# An antibody Fv against translation initiation factor 1A

The binder covers a patch of strands and loops on translation initiation factor 1A from Saccharolobus islandicus. The patch includes a loop rich in lysine and arginine, along with strands that expose aliphatic and aromatic side chains. All structures and binding effects described here are computed, and none has been measured.

Target sequence: MPKKDRAQEAPSRDVPKPEEGQTICVVKKMLGGDHLVVLCMDGKERLARIPGKIRKKMWMREGDVVLVGIWDFQPNRCDILYKYGNDEIKRLVNENIISREVIDQLRG

Starting Fv: VH: QVQLVQSGAEVKKPGASVKVSCKASGYTFTSDKTEWVRQAPRQGLEWMGEINPKDGFTRLNQKFKDRVTMTRDTSTSTVYMELSSLRSEDTAVYYCARDPSEEDEEYWGQGTLVTVSS VL: DIVMTQTPLSLSVTPGQPASISCRSSQSLLDFFGNTLLYWYLHKPGQPPQLLIYEASNRASGVPDRFSGSGSGTDFTLKISRVEAEDVGVYYCMQDLGNPSTFGGGTKVEIK

This is the structural model for those sequences.
């Protein structure tokens, strides 16, 4: 049997990074339904929604680090595009996308 | 049982406004969003927007943003949709619908015909 | 806006025969939680629209199992394994990933 490189098959994958019209935020408050208050790295607080309807499963909690898409013409509103896991947050920090200090400040 | 009852048909002139009501019963009014969808004669369905009755926050189709307002009255479990600066193209049946968060059954109002004519 | 394109525009079906309706979206409807935000509705004359399928493949409560949804990404299909007289109406796909939510143009199903 050929030897497999199994230890190297768990690669670090790229995490989604902010594109134009996007930013990284921390969940500050659950409002019920699919609405949240987020505080973003630009210092702005926004009302966020999670897209979808009909028995939509929403797994979010205060302190979660998220990627959001800011609404055109209503920049105090956004959509949740991605929720980062702990390993992904480390990747964002290592890649200088956001600093640990900024995350800690947004979490309060 | 879940029920959404809408206000009756309206006839309006161009430039006027219409306010359609949608009274909910049989569920916790503030737990689920209410959406508005319309259908003009011989046309498809068109999404107009939604309101979260708990906090009153809305998501509106930009096509209608300047002319549509959605509000609610939690004491009467009623959602309202107001469309201003009416045009003949706004002649349609307007529906409200409940977007359930914990069920897989979506309930609709009976529809409200709004006719805009000179 | 996410454009939803349905084909065909109409179907004329012999009772008891299958029917298939296609819906294509202008972009993927997969969200990052793994949900596919694609919905199917039936609008019968004189009635409000009725939800048939949510998240591409799940039947809503009370919907007969002759209705099935499939597809992923941008290509979706609604199948009726055996069309009955009560299935007459206009079928719409709808997405709720983007803002605004958008419907397809509709597919009218008639009995021959």
């Amino acid at each position: 049997m050929p030897k497999k490189d199994r230890a190297q098959e768990a690669p670090s994958r790229d995490v989604p990074k902010p594109e134009e019209g996007q930013t990284i935020c921390v969940v500050k408050k659950m409002l019920g339904g699919d609405h949240l208050v987020v505080l973003c790295m630009d210092g702005k607080e926004r009302l966020a929604r999670i897209p979808g309807k009909i028995r939509k499963k929403m797994w979010m909690r205060e302190g979660d680090v998220v990627l959001v898409g800011i609404w055109d013409f209503q920049p105090n509103r956004c959509d949740i595009l991605y929720k980062y896991g702990n390993d992904e947050i480390k990747r964002l920090v290592n890649e200088n996308i956001i600093s640990r200090e900024v995350i800690d400040q947004l979490r309060g | 049982q879940v029920q959404l009852v809408q206000s009756g048909a309206e006839v309006k002139k161009p430039g006027a406004s219409v306010k359609v009501s949608c009274k909910a019963s049989g569920y916790t009014f503030t737990s689920d969003k209410t959406e508005w969808v319309r259908q003009a004669p011989r046309q498809g369905l068109e999404w107009m927007g939604e309101i979260n009755p708990k906090d009153g926050f809305t998501r509106l189709n930009q096509k209608f943003k300047d002319r549509v307002t959605m509000t609610r009255d939690t004491s009467t479990s009623t959602v309202y949709m107001e469309l201003s600066s009416l045009r003949s193209e706004d002649t349609a049946v307007y529906y409200c619908a409940r977007d359930p968060s914990e069920e897989d059954e979506e309930y609709w109002g009976q529809g409200t015909l709004v006719t805009v004519s000179s | 806006d996410i454009v939803m394109t349905q084909t065909p525009l109409s179907l004329s079906v012999t009772p008891g025969q299958p029917a298939s309706i296609s819906c294509r979206s202008s972009q993927s409807l997969l969200d990052f939680f793994g949900n596919t935000l694609l919905y199917w509705y039936l609008h019968k004359p004189g009635q409000p629209p009725q939800l048939l399928i949510y998240e591409a493949s799940n039947r809503a409560s009370g919907v007969p199992d002759r209705f099935s949804g499939s597809g992923s990404g941008t290509d979706f299909t609604l199948k009726i394994s055996r069309v009955e007289a009560e299935d007459v109406g206009v079928y719409y796909c709808m997405q709720d990933l983007g803002n605004p939510s958008t419907f397809g143009g509709g597919t009218k199903v008639e009995i021959k």

Binder residues are marked HC (heavy chain) or LC (light chain) and numbered sequentially along each chain, with no antibody scheme. Unmarked residues belong to the target.

In the starting model, both chains meet the basic loop at G52, K53, I54 and R55. K53 forms salt bridges with HC E35 and HC E106. The second heavy-chain CDR lies against H35 and L47, while LC F32 rests on I80, L81 and Y82. Each design is made from, and compared with, the best so far, which we call the baseline.

## 1. HC S101Y

HC S101Y leaves predicted affinity about the same. The CDR-H3 serine only grazes R55, whereas tyrosine reaches G33, hydrogen-bonds to D34 and pairs its backbone with that of R55. LC F32 meanwhile loses I80 and L81, which may offset the gain. Serine stays.

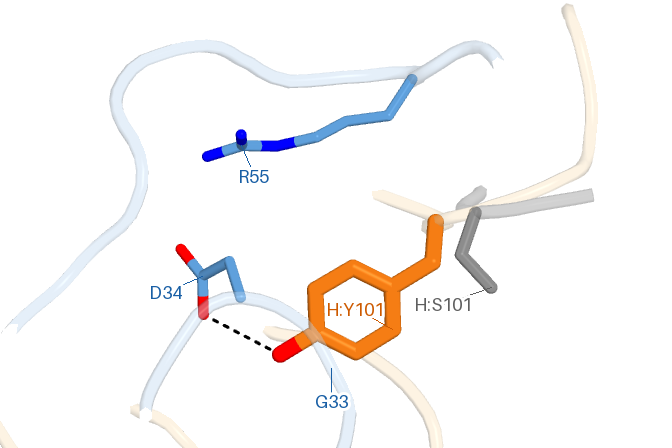
HC S101Y, with the old side chain in gray, the new one in orange, and target G33, D34 and R55 in blue. Each close-up shows one of several predicted models, with close polar atoms joined by dashes; the discussion ignores those that don't recur across predictions.

## 2. HC D104N + LC N99Y

With HC D104N + LC N99Y, predicted affinity is far lower. The first change neutralizes an aspartate lying against R55, and the second enlarges a CDR-L3 residue near R49 and W71. Lost attraction or crowding could be responsible, but the complex is modelled too uncertainly to tell.

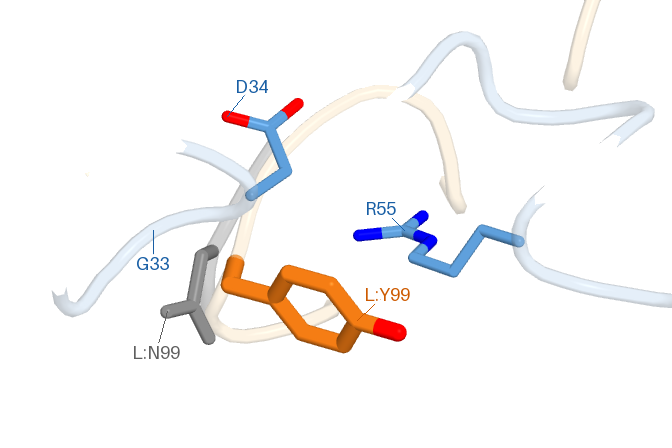
LC N99Y with target G33, D34 and R55, the old binder superposed on the new pose.

## 3. HC N52D + HC P100D + HC S101Y + LC N99K

The combination HC N52D + HC P100D + HC S101Y + LC N99K gives much lower predicted affinity. In the baseline, HC N52 touches H35, and HC P100 sits against I54 while bonding to the R55 backbone. Removing proline might loosen CDR-H3, and the new lysine might repel R49. Without a reliable pose, both remain guesses.

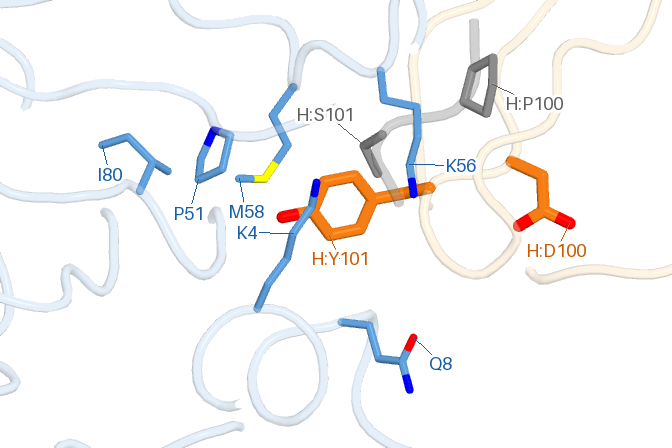
HC S101Y + HC P100D with target K4, Q8, P51, K56, M58 and I80, the old binder overlaid on the new pose.

## 4. HC K33V + HC K54F + HC P100F + LC Y39A

HC K33V + HC K54F + HC P100F + LC Y39A lowers predicted affinity sharply. HC F54 finds L31 and G32, but the other changes give up the salt bridge from HC K33 to D34, the proline's hold on I54 and R55, and the hydrogen bond from LC Y39 to the K53 backbone. The binder shifts, and the new packing apparently cannot repay these losses.

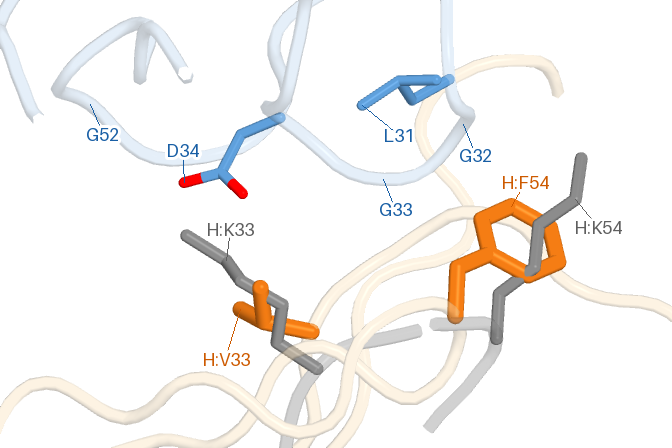
HC K54F + HC K33V with target L31, G32, G33, D34 and G52.

## 5. HC D55Q + HC R59F + LC M94Q + LC G98W

For HC D55Q + HC R59F + LC M94Q + LC G98W, predicted affinity is much lower. The changes replace side chains that contact H35, R49, W71 and K53, and put tryptophan at a CDR-L3 glycine that may have little room. No dependable pose emerges, so we cannot single out a cause.

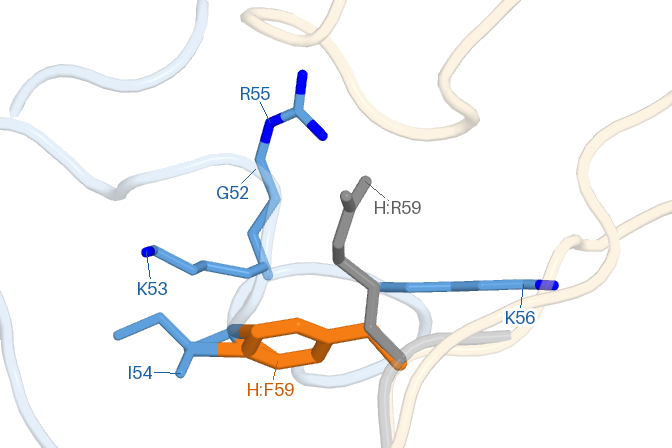
HC R59F with target G52 through K56, the old binder superposed on the new pose.

## 6. HC R59Q + HC E106L + LC F32V + LC E55T

HC R59Q + HC E106L + LC F32V + LC E55T comes out far lower in predicted affinity. It removes acidic groups near the basic loop, including a salt-bridge partner of K53, and shrinks the side chain resting on I80, L81 and Y82. Both are plausible costs, though the binder's new placement is uncertain.

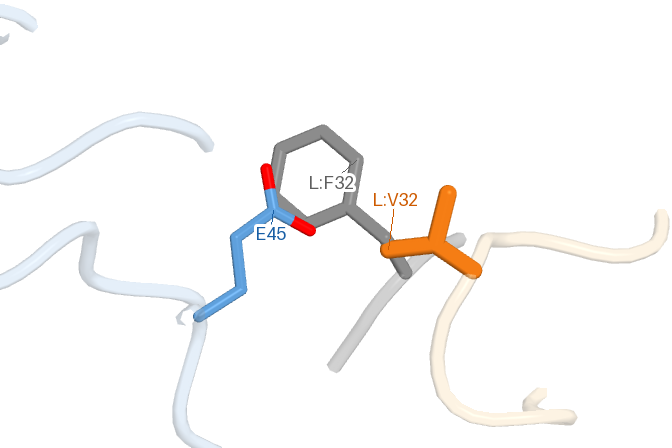
LC F32V with target E45, the old binder overlaid on the new pose.

## 7. HC D104R + LC F33Q

With HC D104R + LC F33Q, predicted affinity is higher, and this becomes the baseline. Arginine gives up the aspartate's contact with R55 and only brushes I54. In CDR-L1, a phenylalanine loosely near I50 and M60 becomes a glutamine loosely near I50, K57 and W59. Elsewhere, HC D99 gains a salt bridge to K53 and LC F32 reaches I50, while some contacts with H35 disappear. This design alone cannot separate the two changes.

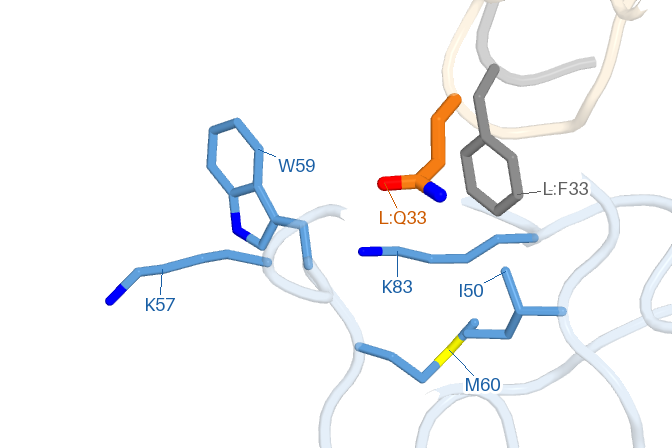
LC F33Q with target I50, K57, W59, M60 and K83.

## 8. HC R104K

HC R104K makes little difference to predicted affinity. Where arginine skims I54, lysine sits near the similarly charged K56. Neither offers the basic loop a complementary charge, and the baseline keeps arginine.

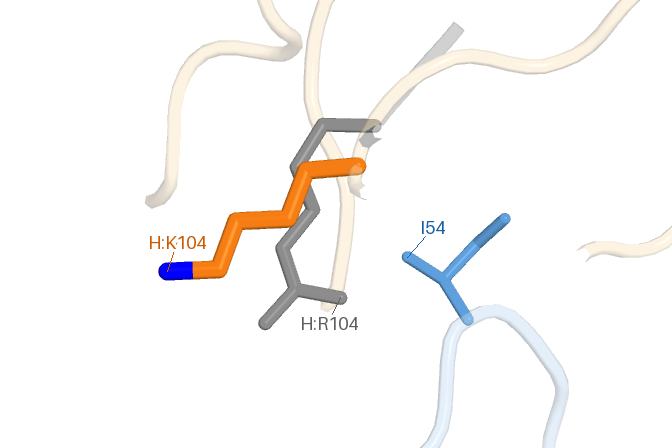
HC R104K with target I54.

## 9. HC R104D

HC R104D raises predicted affinity and is carried forward. The restored aspartate lies against R55 again, and HC N52 and HC D55 recover H35. An acid probably suits this positive neighborhood better than either base. The baseline now differs from the start only by LC F33Q, so that change accounts for the gain in design 7. Perhaps a polar residue suits that edge better than a poorly buried ring.

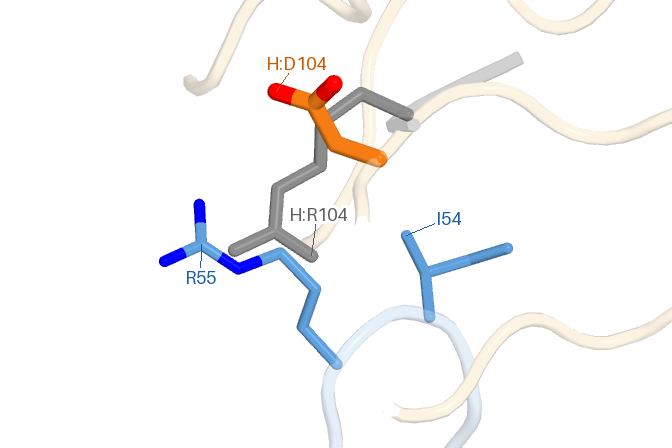
HC R104D with target I54 and R55.

## 10. HC E50Q + HC N52T + HC E103D + LC Y39E

HC E50Q + HC N52T + HC E103D + LC Y39E yields lower predicted affinity. HC Q50 removes a negative charge near D34, and LC E39 forms salt bridges with K53 and R55. However, the tyrosine's bond to the K53 backbone and its contact with I54 go, the pose moves, and HC E35 loses its salt bridge. The new ion pairs seem to come at the expense of the existing fit.

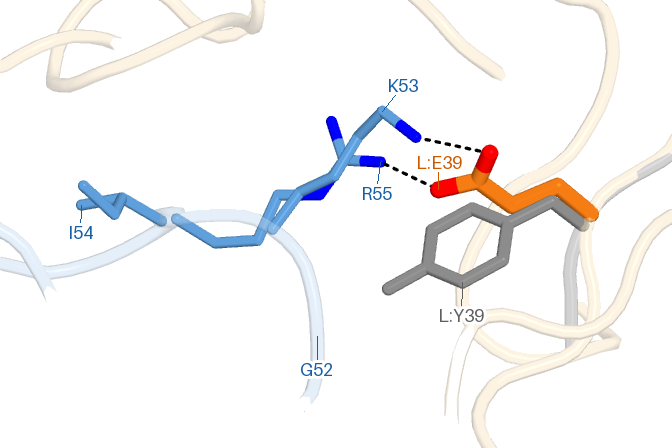
LC Y39E with target G52, K53, I54 and R55.

## 11. HC S101T

After HC S101T, predicted affinity is essentially unchanged, and the baseline stands. Like serine, threonine only skims R55, and it adds a slight touch on K56. Together with the tyrosine result, this suggests a tolerant position.

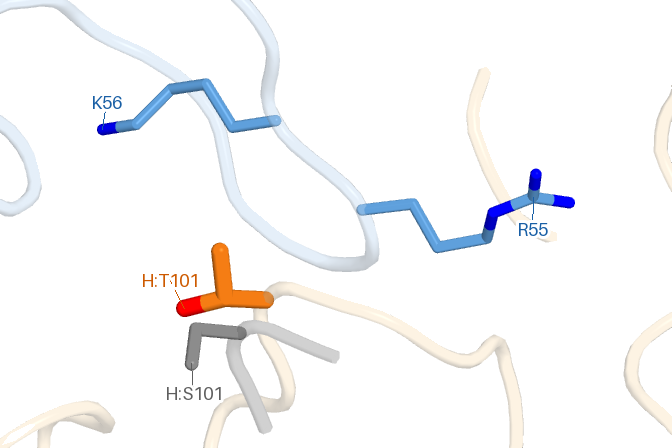
HC S101T with target R55 and K56.

## 12. HC K33W + HC D55V + HC P100M + LC L97A

HC K33W + HC D55V + HC P100M + LC L97A leaves predicted affinity far lower. Tryptophan hydrogen-bonds to D34 and touches H35 but cannot keep the salt bridge. Valine loses the hydrogen bond to H35, and the backbone bond from LC L97 to R49 also goes. Methionine, like phenylalanine earlier, finds no stable contact in place of the proline, whose rigidity may shape CDR-H3 for I54 and R55.

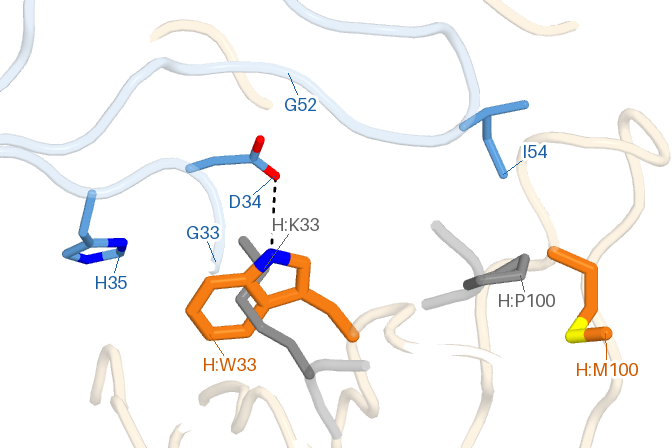
HC K33W + HC P100M with target G33, D34, H35, G52 and I54.

## 13. HC D104F + HC E106Y

With HC D104F + HC E106Y, predicted affinity falls steeply. Phenylalanine loses R55, and tyrosine keeps I54 but forfeits the salt bridge to K53. Hydrogen bonds from HC D99 and HC P100 to the target backbone also disappear. Aromatic rings appear to be poor substitutes for this acidic pair.

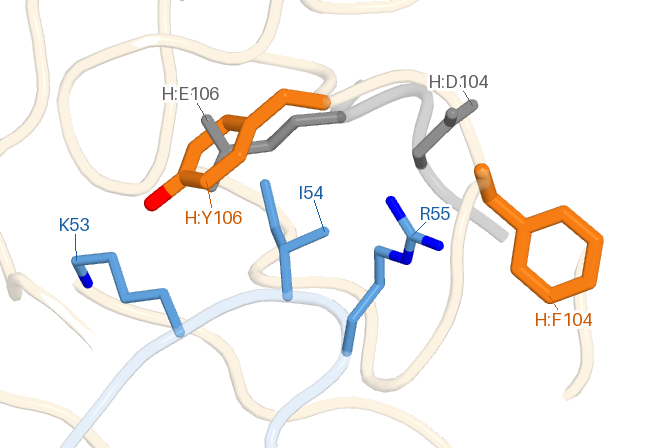
HC E106Y + HC D104F with target K53, I54 and R55.

## 14. LC L37I + LC Y39D + LC Y54F + LC D96S

LC L37I + LC Y39D + LC Y54F + LC D96S has much lower predicted affinity. LC F54 still touches I54, but LC I37 loses P51, LC D39 lacks the bond to the K53 backbone, and LC S96 lets go of G52 and K53. The light chain's reduced hold on this loop is the likely cause.

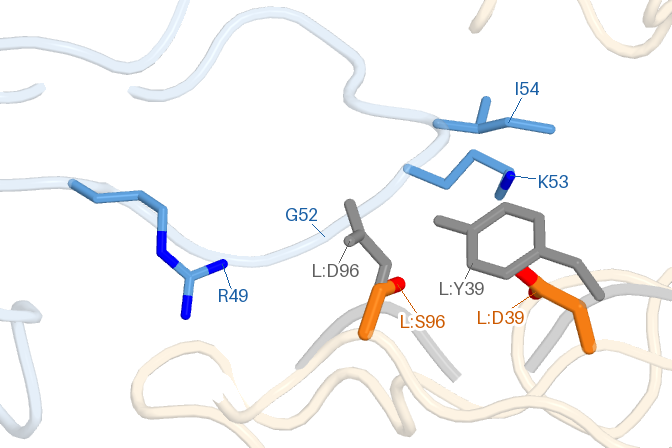
LC D96S + LC Y39D with target R49, G52, K53 and I54.

## 15. LC D96F

On its own, LC D96F lowers predicted affinity. Phenylalanine keeps the packing against G52 and K53 and the main-chain bond with G52. Its ring cannot replace the carboxylate's hydrogen bond to the G52 backbone, and a backbone bond to R49 is lost too. Polar bonding probably matters more than bulk here.

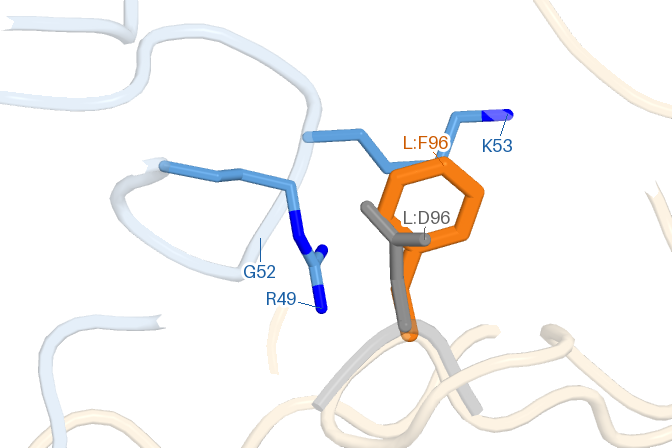
LC D96F with target R49, G52 and K53.

## 16. HC N52D + HC D55L + HC F57Y + HC S101T

For HC N52D + HC D55L + HC F57Y + HC S101T, predicted affinity is higher, and all the changes are kept. HC L55 trades a hydrogen bond to H35 for hydrophobic contact with L31. HC D52 still bonds to H35, despite lying near the acidic D34. HC Y57 keeps H35 and L47, and HC T101 remains peripheral. Since threonine alone was neutral, the gain probably comes from CDR-H2, though no single change there can take the credit.

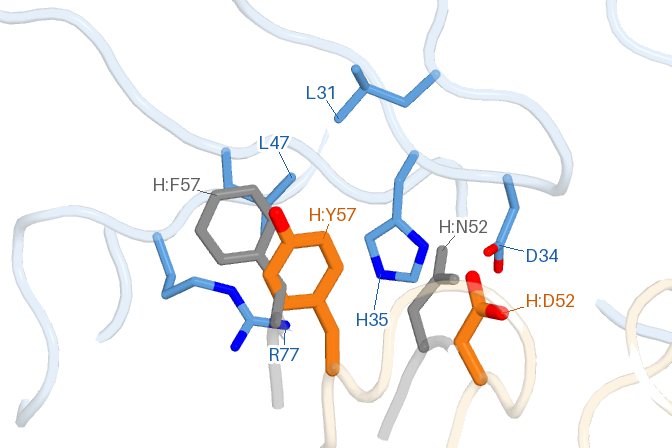
HC F57Y + HC N52D with target L31, D34, H35, L47 and R77.

## The resulting Fv

Design 16 is the best of the series, with predicted affinity far higher than the start. It carries HC N52D + HC D55L + HC F57Y + HC S101T + LC F33Q.

Final Fv: VH: QVQLVQSGAEVKKPGASVKVSCKASGYTFTSDKTEWVRQAPRQGLEWMGEIDPKLGYTRLNQKFKDRVTMTRDTSTSTVYMELSSLRSEDTAVYYCARDPTEEDEEYWGQGTLVTVSS VL: DIVMTQTPLSLSVTPGQPASISCRSSQSLLDFQGNTLLYWYLHKPGQPPQLLIYEASNRASGVPDRFSGSGSGTDFTLKISRVEAEDVGVYYCMQDLGNPSTFGGGTKVEIK

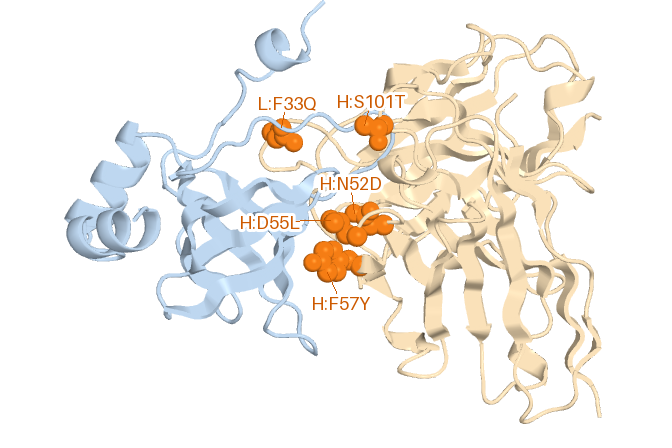
The whole final complex, with the target in pale blue, the binder in pale orange, and side chains that differ from the start as orange spheres.

## What this target wants

The predictions favor acids and hydrogen-bonding groups placed closely around the loop from G52 to R55. HC E35 and HC E106 pair with K53, and HC D104 lies against R55. HC D99, HC P100, LC Y39 and LC D96 bond to the loop's backbone. Single changes support aspartate at HC 104 and LC 96, while the case for the others rests on contacts and combined changes.

On the flanks, the favored design has HC K33 opposite D34, a small polar partner for H35 at HC 52, leucine at HC 55 against L31, and aromatic rings at HC 57 and LC 32. Glutamine is preferred to phenylalanine at LC 33, and HC 101 accepts serine, threonine or tyrosine.

The predictions argue against a positive charge at HC 104 and against swapping the loop's acidic partners for hydrophobic side chains. Every design that replaces HC K33, HC R59, HC P100 or LC Y39 also fares worse, though always with other changes present. Added packing looks most promising where it leaves the bonds to the basic loop intact.